Substitutions in an antibody Fv against a Ferrovibrio KTSC domain-containing protein

Target, the KTSC domain-containing protein from Ferrovibrio: MALTKLVMNPVKSSNLSAVGYDPESKTMRVEFNGGARHDYSGITPEQFTDFMSAESKGKHFHKNFRSRSSKPVRDTD

Starting Fv, with VH and VL each numbered sequentially: VH: QVQLVESGGGSVQPGRSLRLSCEASGFTFSDYYMHWVRQPPGKGLEWVSSINMDGDGSAYADSVKGRFTISRDNARNSLYLQMNSLRLEDTAFYYCAKEDSEDEDDYDYNLYWGQGTLVTVSS VL: QSVLTQPPSASGTPGQRVTISCSGSSSDSDIDGVYWYQQLPGTAPKLLIYRNNKRSSGVPDRFSGSRSGTSASLAISGLRSEDEADYYCAAGDGPYSIDIVFGTGTKVTVL

This is the structural model for those sequences.
């Protein structure tokens, strides 16, 4: 199941284009510069807030989220 | 100068365990993702496992999930692979590999490799 | 897991051009940039090409890489006897994935 209505916030990064978060499902959606979107589960609001406060979102993602499993997002289900 | 030295290989029977170590020098070990890649003698390369900088995130090939555990000790500049319930198909040279990014935000699969350690599993 | 398929062998005489293909599988749309490794007999692999077509430092310009969709190619122009080795393509199994997929490998023989 994809969260098709999740609000995506643009970010400045060499690798990431946008990030969205749903605190109810604890799902973070990341859009990469190539256009692909992936959903990351089990992301606490604290983890998301730390990410969005990071000086470099690319470096923060590389350190903290890259090693986690993710699921590709389709435009529709 | 970057050096990766693997150790802990040897011959064991199926069902036994081995622990591989990789000692790193010449770079800030805690700044890099690390990997284990294996190669059965005379055959191709197969990714085994990877671990993040802090050691709290890891991934495994399906063929080793539940049997192998990757870990690191950043204070000792060491990478480990605990291999339990070893099988005949686990026979291979095991390489320690450093991910070597050319750009701080890139997820490059530029690998710097050690020389490998041989694990032989036989009855 | 994704599979990257290469021909098992390729050959040429000195001075010829040899081309090695690398073809993706069921996760092709998520495969990251393609990398090429050379493995000389008895040694660890060495990076030749990164991100589809960029040469690693010190790699002669007779080695070149290209990618079209889910297929990639390594070309060796002006083939030399020291190019006799095994060659592997590699890619991440998804965008910025920690998982690495290696190709099946190609043995290049210089006749």
């Amino acid at each position: 199941m994809a969260l098709t209505k999740l609000v995506m916030n643009p970010v400045k990064s060499s690798n990431l284009s946008a990030v969205g978060y749903d605190p109810e499902s604890k799902t973070m959606r990341v859009e990469f510069n190539g256009g692909a979107r992936h959903d990351y589960s089990g992301i606490t609001p604290e983890q998301f807030t730390d990410f969005m406060s990071a000086e470099s979102k690319g470096k923060h993602f590389h350190k903290n989220f890259r090693s986690r499993s993710s699921k590709p997002v389709r435009d529709t289900d | 100068q970057v050096q990766l030295v693997e150790s802990g290989g040897g011959s064991v029977q199926p069902g036994r365990s081995l622990r591989l170590s990789c000692e790193a020098s010449g770079f800030t070990f805690s700044d890099y993702y690390m990997h284990w890649v294996r190669q059965p003698p005379g055959k191709g390369l197969e990714w085994v496992s990877s671990i993040n900088m802090d050691g709290d995130g890891s991934a495994y090939a399906d063929s080793v999930k539940g049997r192998f555990t990757i870990s690191r000790d950043n204070a000792r500049n060491s990478l480990y692979l605990q291999m339990n319930s070893l099988r005949l198909e686990d026979t291979a040279f095991y390489y320690c590999a450093k991910e070597d990014s050319e750009d701080e935000d890139d997820y490059d699969y530029n690998l710097y490799w050690g020389q490998g350690t041989l694990v032989t599993v036989s009855s | 897991q994704s599979v990257l398929t290469q021909p098992p062998s390729a050959s040429g005489t000195p001075g010829q051009r040899v081309t090695i293909s690398c073809s993706g599988s069921s996760s092709d749309s998520d495969i990251d940039g393609v990398y090429w490794y050379q493995q000389l007999p008895g040694t660890a692999p060495k990076l030749l090409i990164y991100r589809n077509n960029k040469r690693s430092s010190g790699v002669p310009d007779r080695f070149s890489g290209s990618r079209s969709g889910t297929s990639a190619s390594l070309a060796i122009s002006g083939l030399r006897s020291e190019d006799e080795a095994d060659y592997y393509c590699a890619a991440g199994d998804g965008p910025y994935s920690i998982d690495i997929v290696f190709g099946t490998g190609t043995k290049v023989t210089v006749l």

None of these antibodies has been made or assayed; their structures and binding outcomes are all computed predictions.

In the starting design, which is the first template, VH Tyr109 in CDR-H3 only grazes target Arg66. What does VH Y109A do?

Prediction: The mutant scores below the template and is set aside. Ala109 also grazes Arg66, but the pose shifts, and VH Asp105 and Asp106 gain hydrogen bonds to the target. These gains do not explain the drop. Possibly the position benefits from a polar side chain long enough to reach the arginine.

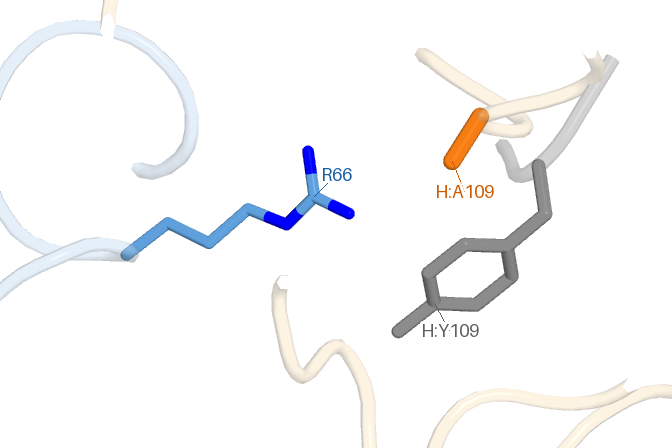
VH Y109A near target Arg66, with the old binder laid onto the new pose, the old side chain gray, the new one orange and the target residue blue. Only one of the repeated predictions is pictured each time, with dashes for its possible hydrogen bonds; some don't hold up in repeat predictions, and the text doesn't count them.

VL Gly33 in CDR-L1 has no lasting contact with the target. How does VL G33N fare?

Prediction: It scores above the template and replaces it. Asn33 only brushes target Asn15, but the pose shifts. VH Glu99, the Asp105 backbone and Asp106 gain hydrogen bonds to target His62, Ser56 and Ser13, respectively, while VH Tyr33 and VL Pro95 and Tyr96 lose some packing. The benefit is probably indirect, arising from how the loops settle against the target.

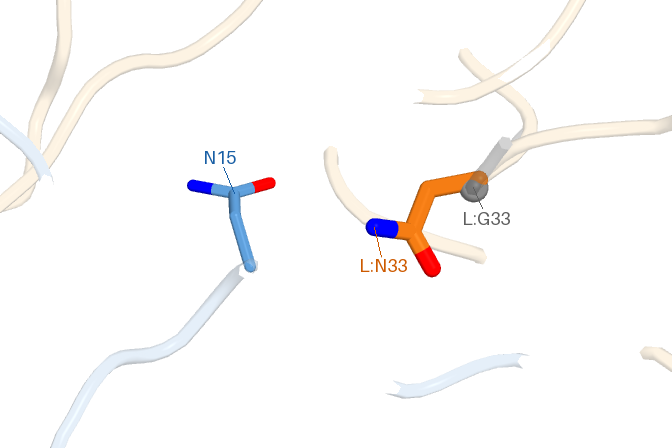
VL G33N beside target Asn15, with the old binder superposed on the new pose.

VH Tyr33 in CDR-H1 rests against target His62 and hydrogen-bonds to its backbone. VH Tyr107 in CDR-H3 lies against target Asn15, Gly58, Phe61, His62 and Arg66, and its backbone bonds to Asn15. What follows from VH Y33I + Y107R?

Prediction: This mutant scores far below the template, which stays. No reliable pose emerges, so new contacts cannot be described. Losing the aromatic rings may remove important packing, and the new arginine may be repelled by target Arg66, but the effects of the two substitutions cannot be separated.

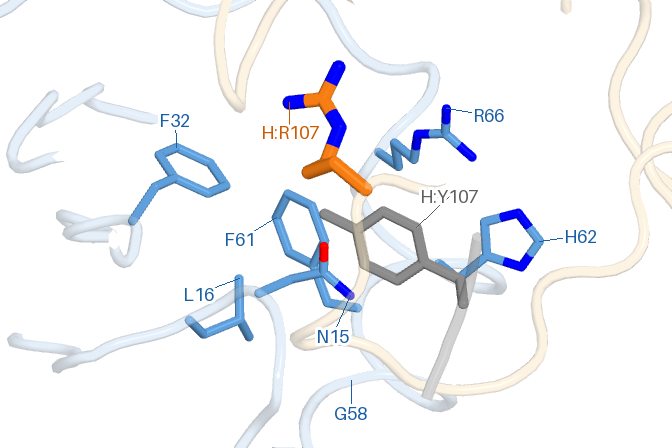
VH Y107R laid onto the earlier pose, among target Asn15, Gly58, Phe61, His62 and Arg66.

VH Ser101 makes no regular contact, while VH Tyr109, in the current template, leans on target Arg66 and hydrogen-bonds to it. What is the effect of VH S101D + Y109E?

Prediction: The pair scores above the template, and both substitutions are carried forward. Glu109 keeps the packing and forms a salt bridge with Arg66, as VH Glu99 loses its own. The VL Pro95 backbone also gains a hydrogen bond to that arginine. Asp101 stays out of steady contact. Charge pairing at 109 is a plausible cause, though Asp101 may contribute from a distance.

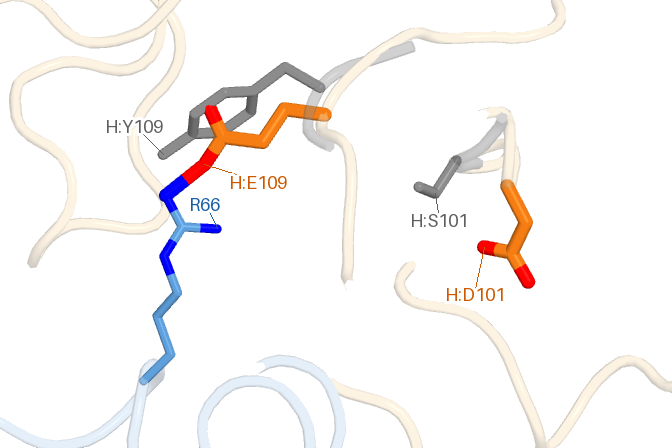
VH S101D + Y109E, shown with target Arg66.

VH Asp106 hydrogen-bonds to target Ser13, Asn15 and the Ser14 backbone, and sits against Ser14 and Gly58. VL Arg51 in CDR-L2 also bonds to target Asn15 and the Ser14 backbone. How does VH D106F + VL R51N compare?

Prediction: It scores far below the template and is dropped. Phe106 merely rests on Asn15, and Asn51 has no stable contact. The pose shifts, and VH Glu99, Asp103 and Asp105 lose hydrogen bonds, although Glu99 regains its salt bridge with target Arg66. The target's Ser13 to Asn15 loop seems to need polar partners that can reach it, and either substitution could be responsible.

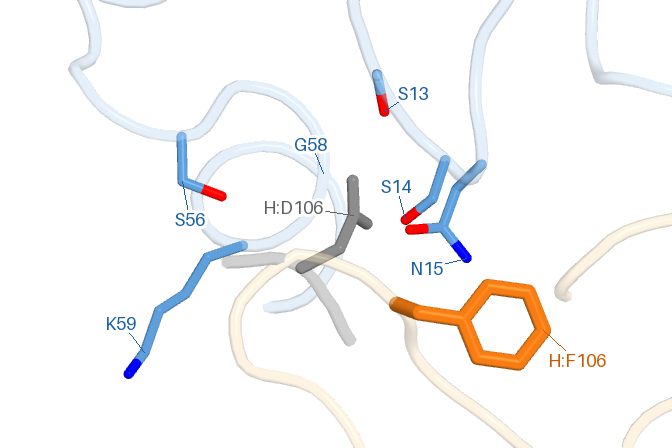
VH D106F near target Ser13, Ser14, Asn15 and Gly58.

VL Tyr96 in CDR-L3 lies against target Phe32 and His38, both on strands. What happens with VL Y96A?

Prediction: The mutant scores above the template and takes its place. Ala96 touches the same residues, so the contacts alone do not account for the gain. A methyl group may fit this patch with less crowding than a ring does.

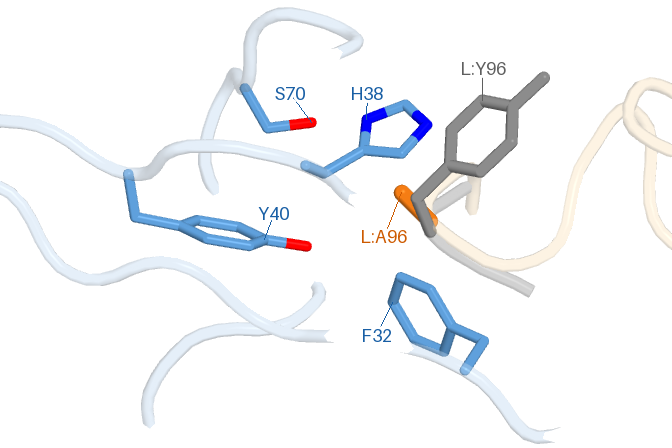
VL Y96A facing target Phe32, His38, Tyr40 and Ser70.

VH Glu109 packs against target Arg66 and forms a salt bridge with it, and VL Ala96 touches target Phe32 and His38. Where does VH E109F + VL A96F land?

Prediction: It scores far below the template, so neither substitution is kept. Phe109 still lies against Arg66 but cannot form the salt bridge, and Phe96 has the same partners as alanine. Lost charge pairing and renewed bulk at VL 96 would each agree with the earlier mutants, but their shares are unknown.

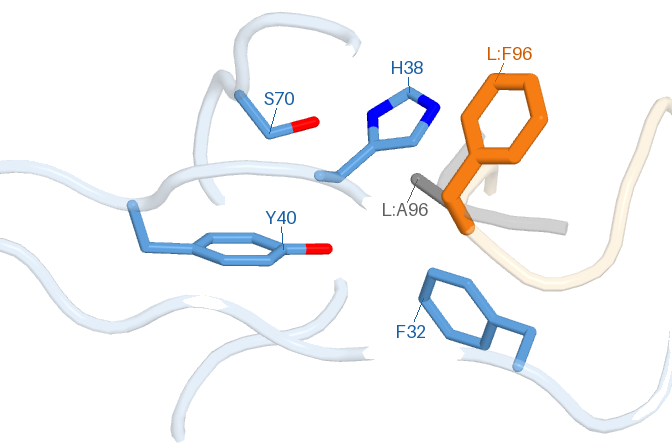
VL A96F facing target Phe32, His38, Tyr40 and Ser70.

VH Asp105 in CDR-H3 hydrogen-bonds through its backbone to target Ser56. What does VH D105W do?

Prediction: The mutant scores about level with the template, which is retained. Trp105 makes the same bond. Because that contact uses the main chain, even a large change in side-chain size and charge appears to matter little.

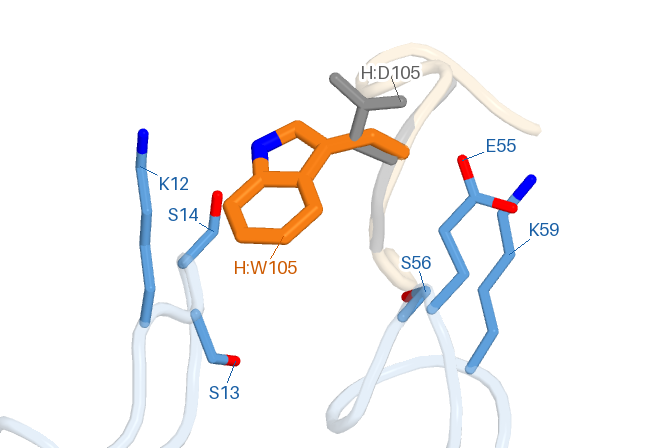
VH D105W with target Lys12, Ser13, Ser14, Glu55, Ser56 and Lys59.

VH Glu99 in CDR-H3 hydrogen-bonds to target His62, and VL Arg51 to target Asn15 and the Ser14 backbone. How does VH E99D + VL R51L fare?

Prediction: This pair scores below the template and is not adopted. Asp99 preserves the bond to His62, whereas Leu51 loses touch with the target. VL Asn33 picks up a bond to Asn15, and the VL Pro95 backbone loses its bond to target Arg66. Leucine's side chain cannot donate hydrogen bonds as arginine's does, which may explain the drop, though the shorter acid at VH 99 could also matter.

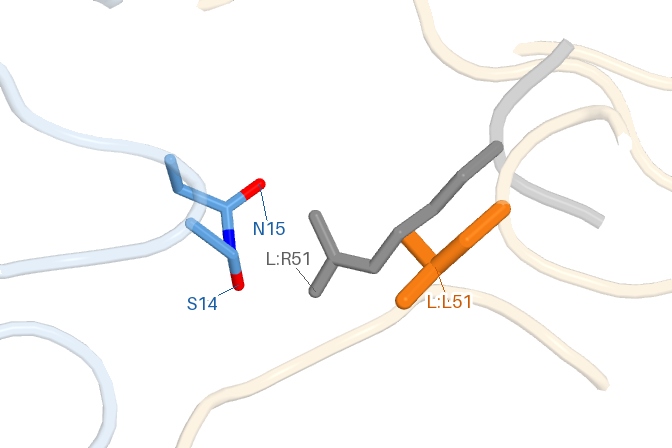
VL R51L beside target Ser14 and Asn15.

VH Asp106 hydrogen-bonds along the target's Ser13 to Asn15 loop and touches target Gly58. What comes of VH D106Y?

Prediction: The mutant scores below the template, and aspartate stays. Tyr106 lies against target Ser14 and Asn15 without the former hydrogen bonds, and VH Asp103 and VL Arg51 lose their bonds to this loop too. A new bond from the Asp103 backbone to target Lys59 apparently does not compensate. Together with the phenylalanine mutant, this suggests that a compact carboxylate supports a polar network that a ring disrupts.

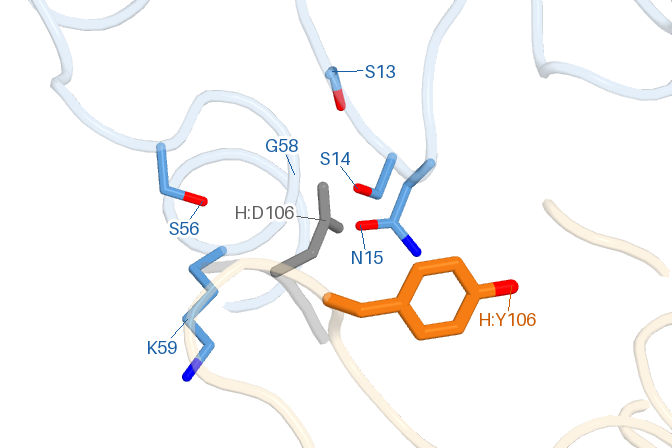
VH D106Y near target Ser13, Ser14, Asn15, Gly58 and Lys59.

The backbone of VH Glu104 in CDR-H3 hydrogen-bonds to Lys59 on a target helix. What is the result of VH E104V?

Prediction: Mutant and template score about the same, and the template stands. Val104 keeps the backbone bond. Despite the nearby lysine, the negative charge at this position seems to add little.

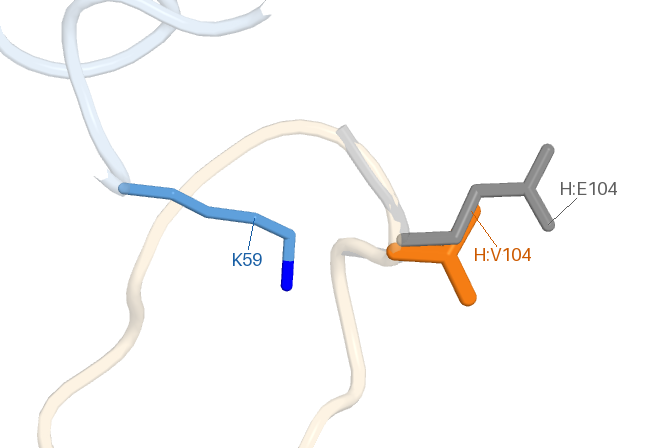
VH E104V beside target Lys59.

VH Asn52 in CDR-H2 touches and hydrogen-bonds to target Ser67, and VL Asp32 in CDR-L1 forms a salt bridge with target Arg66. How does VH N52L + VL D32P compare?

Prediction: It scores far below the template and is discarded. Leu52 only skims Arg66, and Pro32 makes no persistent contact. VL Arg51 also loses its bonds to target Ser14 and Asn15, although VL Asp30 gains one to target His38. Both substitutions remove polar interactions, and proline may reshape its loop, so either could drive the loss.

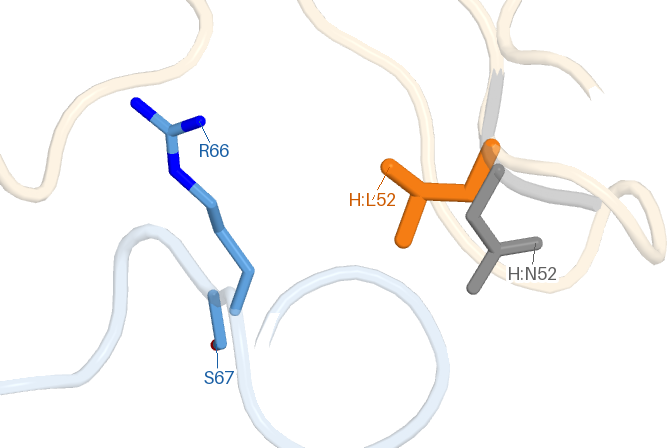
VH N52L near target Arg66 and Ser67.

VH Asp105 still meets target Ser56 through a backbone hydrogen bond. What happens with VH D105E?

Prediction: It scores roughly even with the template, so Asp105 remains. The bond persists with glutamate. Aspartate, glutamate and tryptophan all behave similarly here, supporting the idea that the main chain does the work.

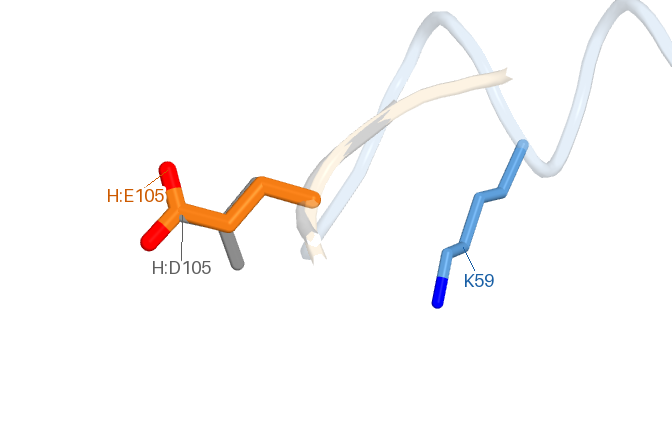
VH D105E, shown with target Lys59.

VH Tyr107 contacts target Asn15, Gly58, Phe61, His62 and Arg66, with a backbone bond to Asn15. What does VH Y107N do?

Prediction: The mutant scores far below the template, and tyrosine is kept. Asn107 retains the backbone bond, touches His62 and even adds a hydrogen bond to it, but the rest of the packing disappears. The broad ring probably fills the space along the target helix in a way that a small amide cannot. This agrees with the earlier mutant carrying arginine here, and now the position is isolated.

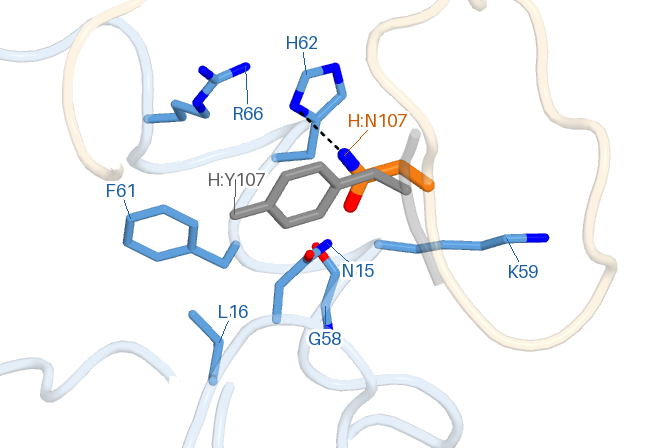
VH Y107N among target Asn15, Gly58, Phe61, His62 and Arg66.

In CDR-L3, VL Pro95 rests on target Phe32 and bonds through its backbone to target Arg66, while VL Ile98 touches target Arg66 and Ser67. What follows from VL P95A + I98V?

Prediction: The pair scores below the template and is left behind. Ala95 still touches Phe32 but lacks the backbone bond, and Val98 reaches only Arg66. VL Asp32 also loses its salt bridge to that arginine. A more flexible backbone at 95, a shorter side chain at 98, or both may loosen the fit around Arg66.

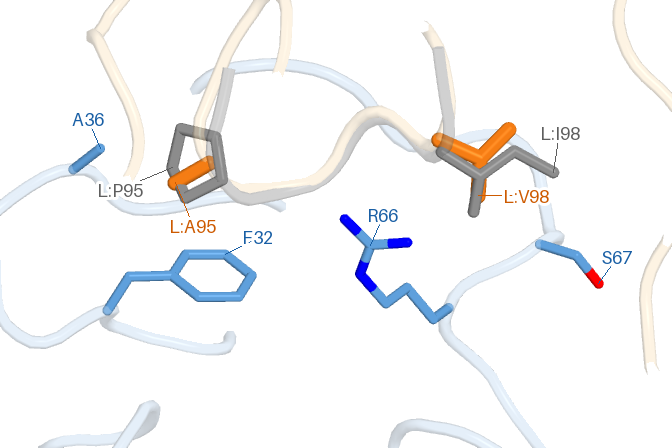
VL P95A + I98V with target Phe32, Ala36, Arg66 and Ser67.

With VL Pro95 against target Phe32 and its backbone bonded to target Arg66, how does VL P95D fare?

Prediction: It scores far below the template, which is unchanged. Asp95 loses both interactions and only grazes target His38, and neighbouring VL Ala96 comes away from Phe32. A charged group probably suits this aromatic patch poorly, and the loop may also depend on proline's rigidity.

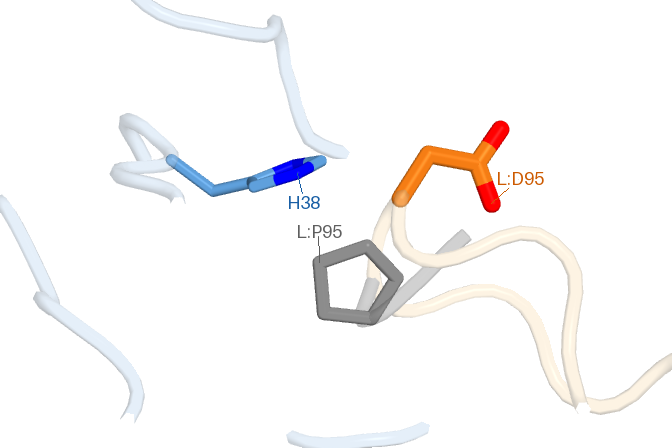
VL P95D near target His38, with the old binder laid onto the new pose.

The best design overall carries VH S101D + Y109E and VL G33N + Y96A. It scores far above the starting design, and its interface is predicted with confidence.

Final Fv: VH: QVQLVESGGGSVQPGRSLRLSCEASGFTFSDYYMHWVRQPPGKGLEWVSSINMDGDGSAYADSVKGRFTISRDNARNSLYLQMNSLRLEDTAFYYCAKEDDEDEDDYDENLYWGQGTLVTVSS VL: QSVLTQPPSASGTPGQRVTISCSGSSSDSDIDNVYWYQQLPGTAPKLLIYRNNKRSSGVPDRFSGSRSGTSASLAISGLRSEDEADYYCAAGDGPASIDIVFGTGTKVTVL

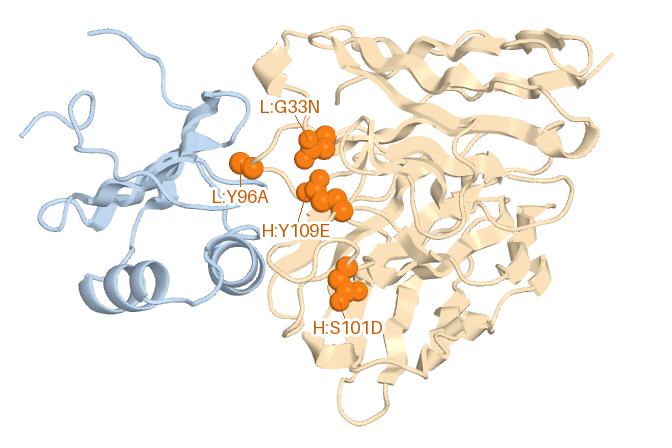
The whole final complex, with the target pale blue, the binder pale orange and the side chains that differ from the start as orange spheres.

Against this target, the predictions favor an aromatic anchor flanked by polar contacts. VH Tyr107 supplies the anchor against target Gly58, Phe61 and His62, with VH Tyr33 also on His62. The target's Ser13 to Asn15 loop is best served by a compact acid at VH 106 and probably by a long hydrogen-bond donor, arginine, at VL 51. Target Arg66 pairs with the acids VH Glu109 and VL Asp32, and target Ser67 with the amide of VH Asn52, although the case for these rests on paired substitutions.

At target Phe32 and His38, the predictions favor proline at VL 95 and a small side chain, alanine, at VL 96. Asparagine is preferred to glycine at VL 33, while VH 104 and 105 make backbone contacts and tolerate the replacements tried. For predicted binding, the things to avoid are removing the ring at VH 107, adding a ring at VH 106 or VL 96, placing an acid at VL 95, and stripping polar partners from target Ser14, Asn15, Arg66 and Ser67.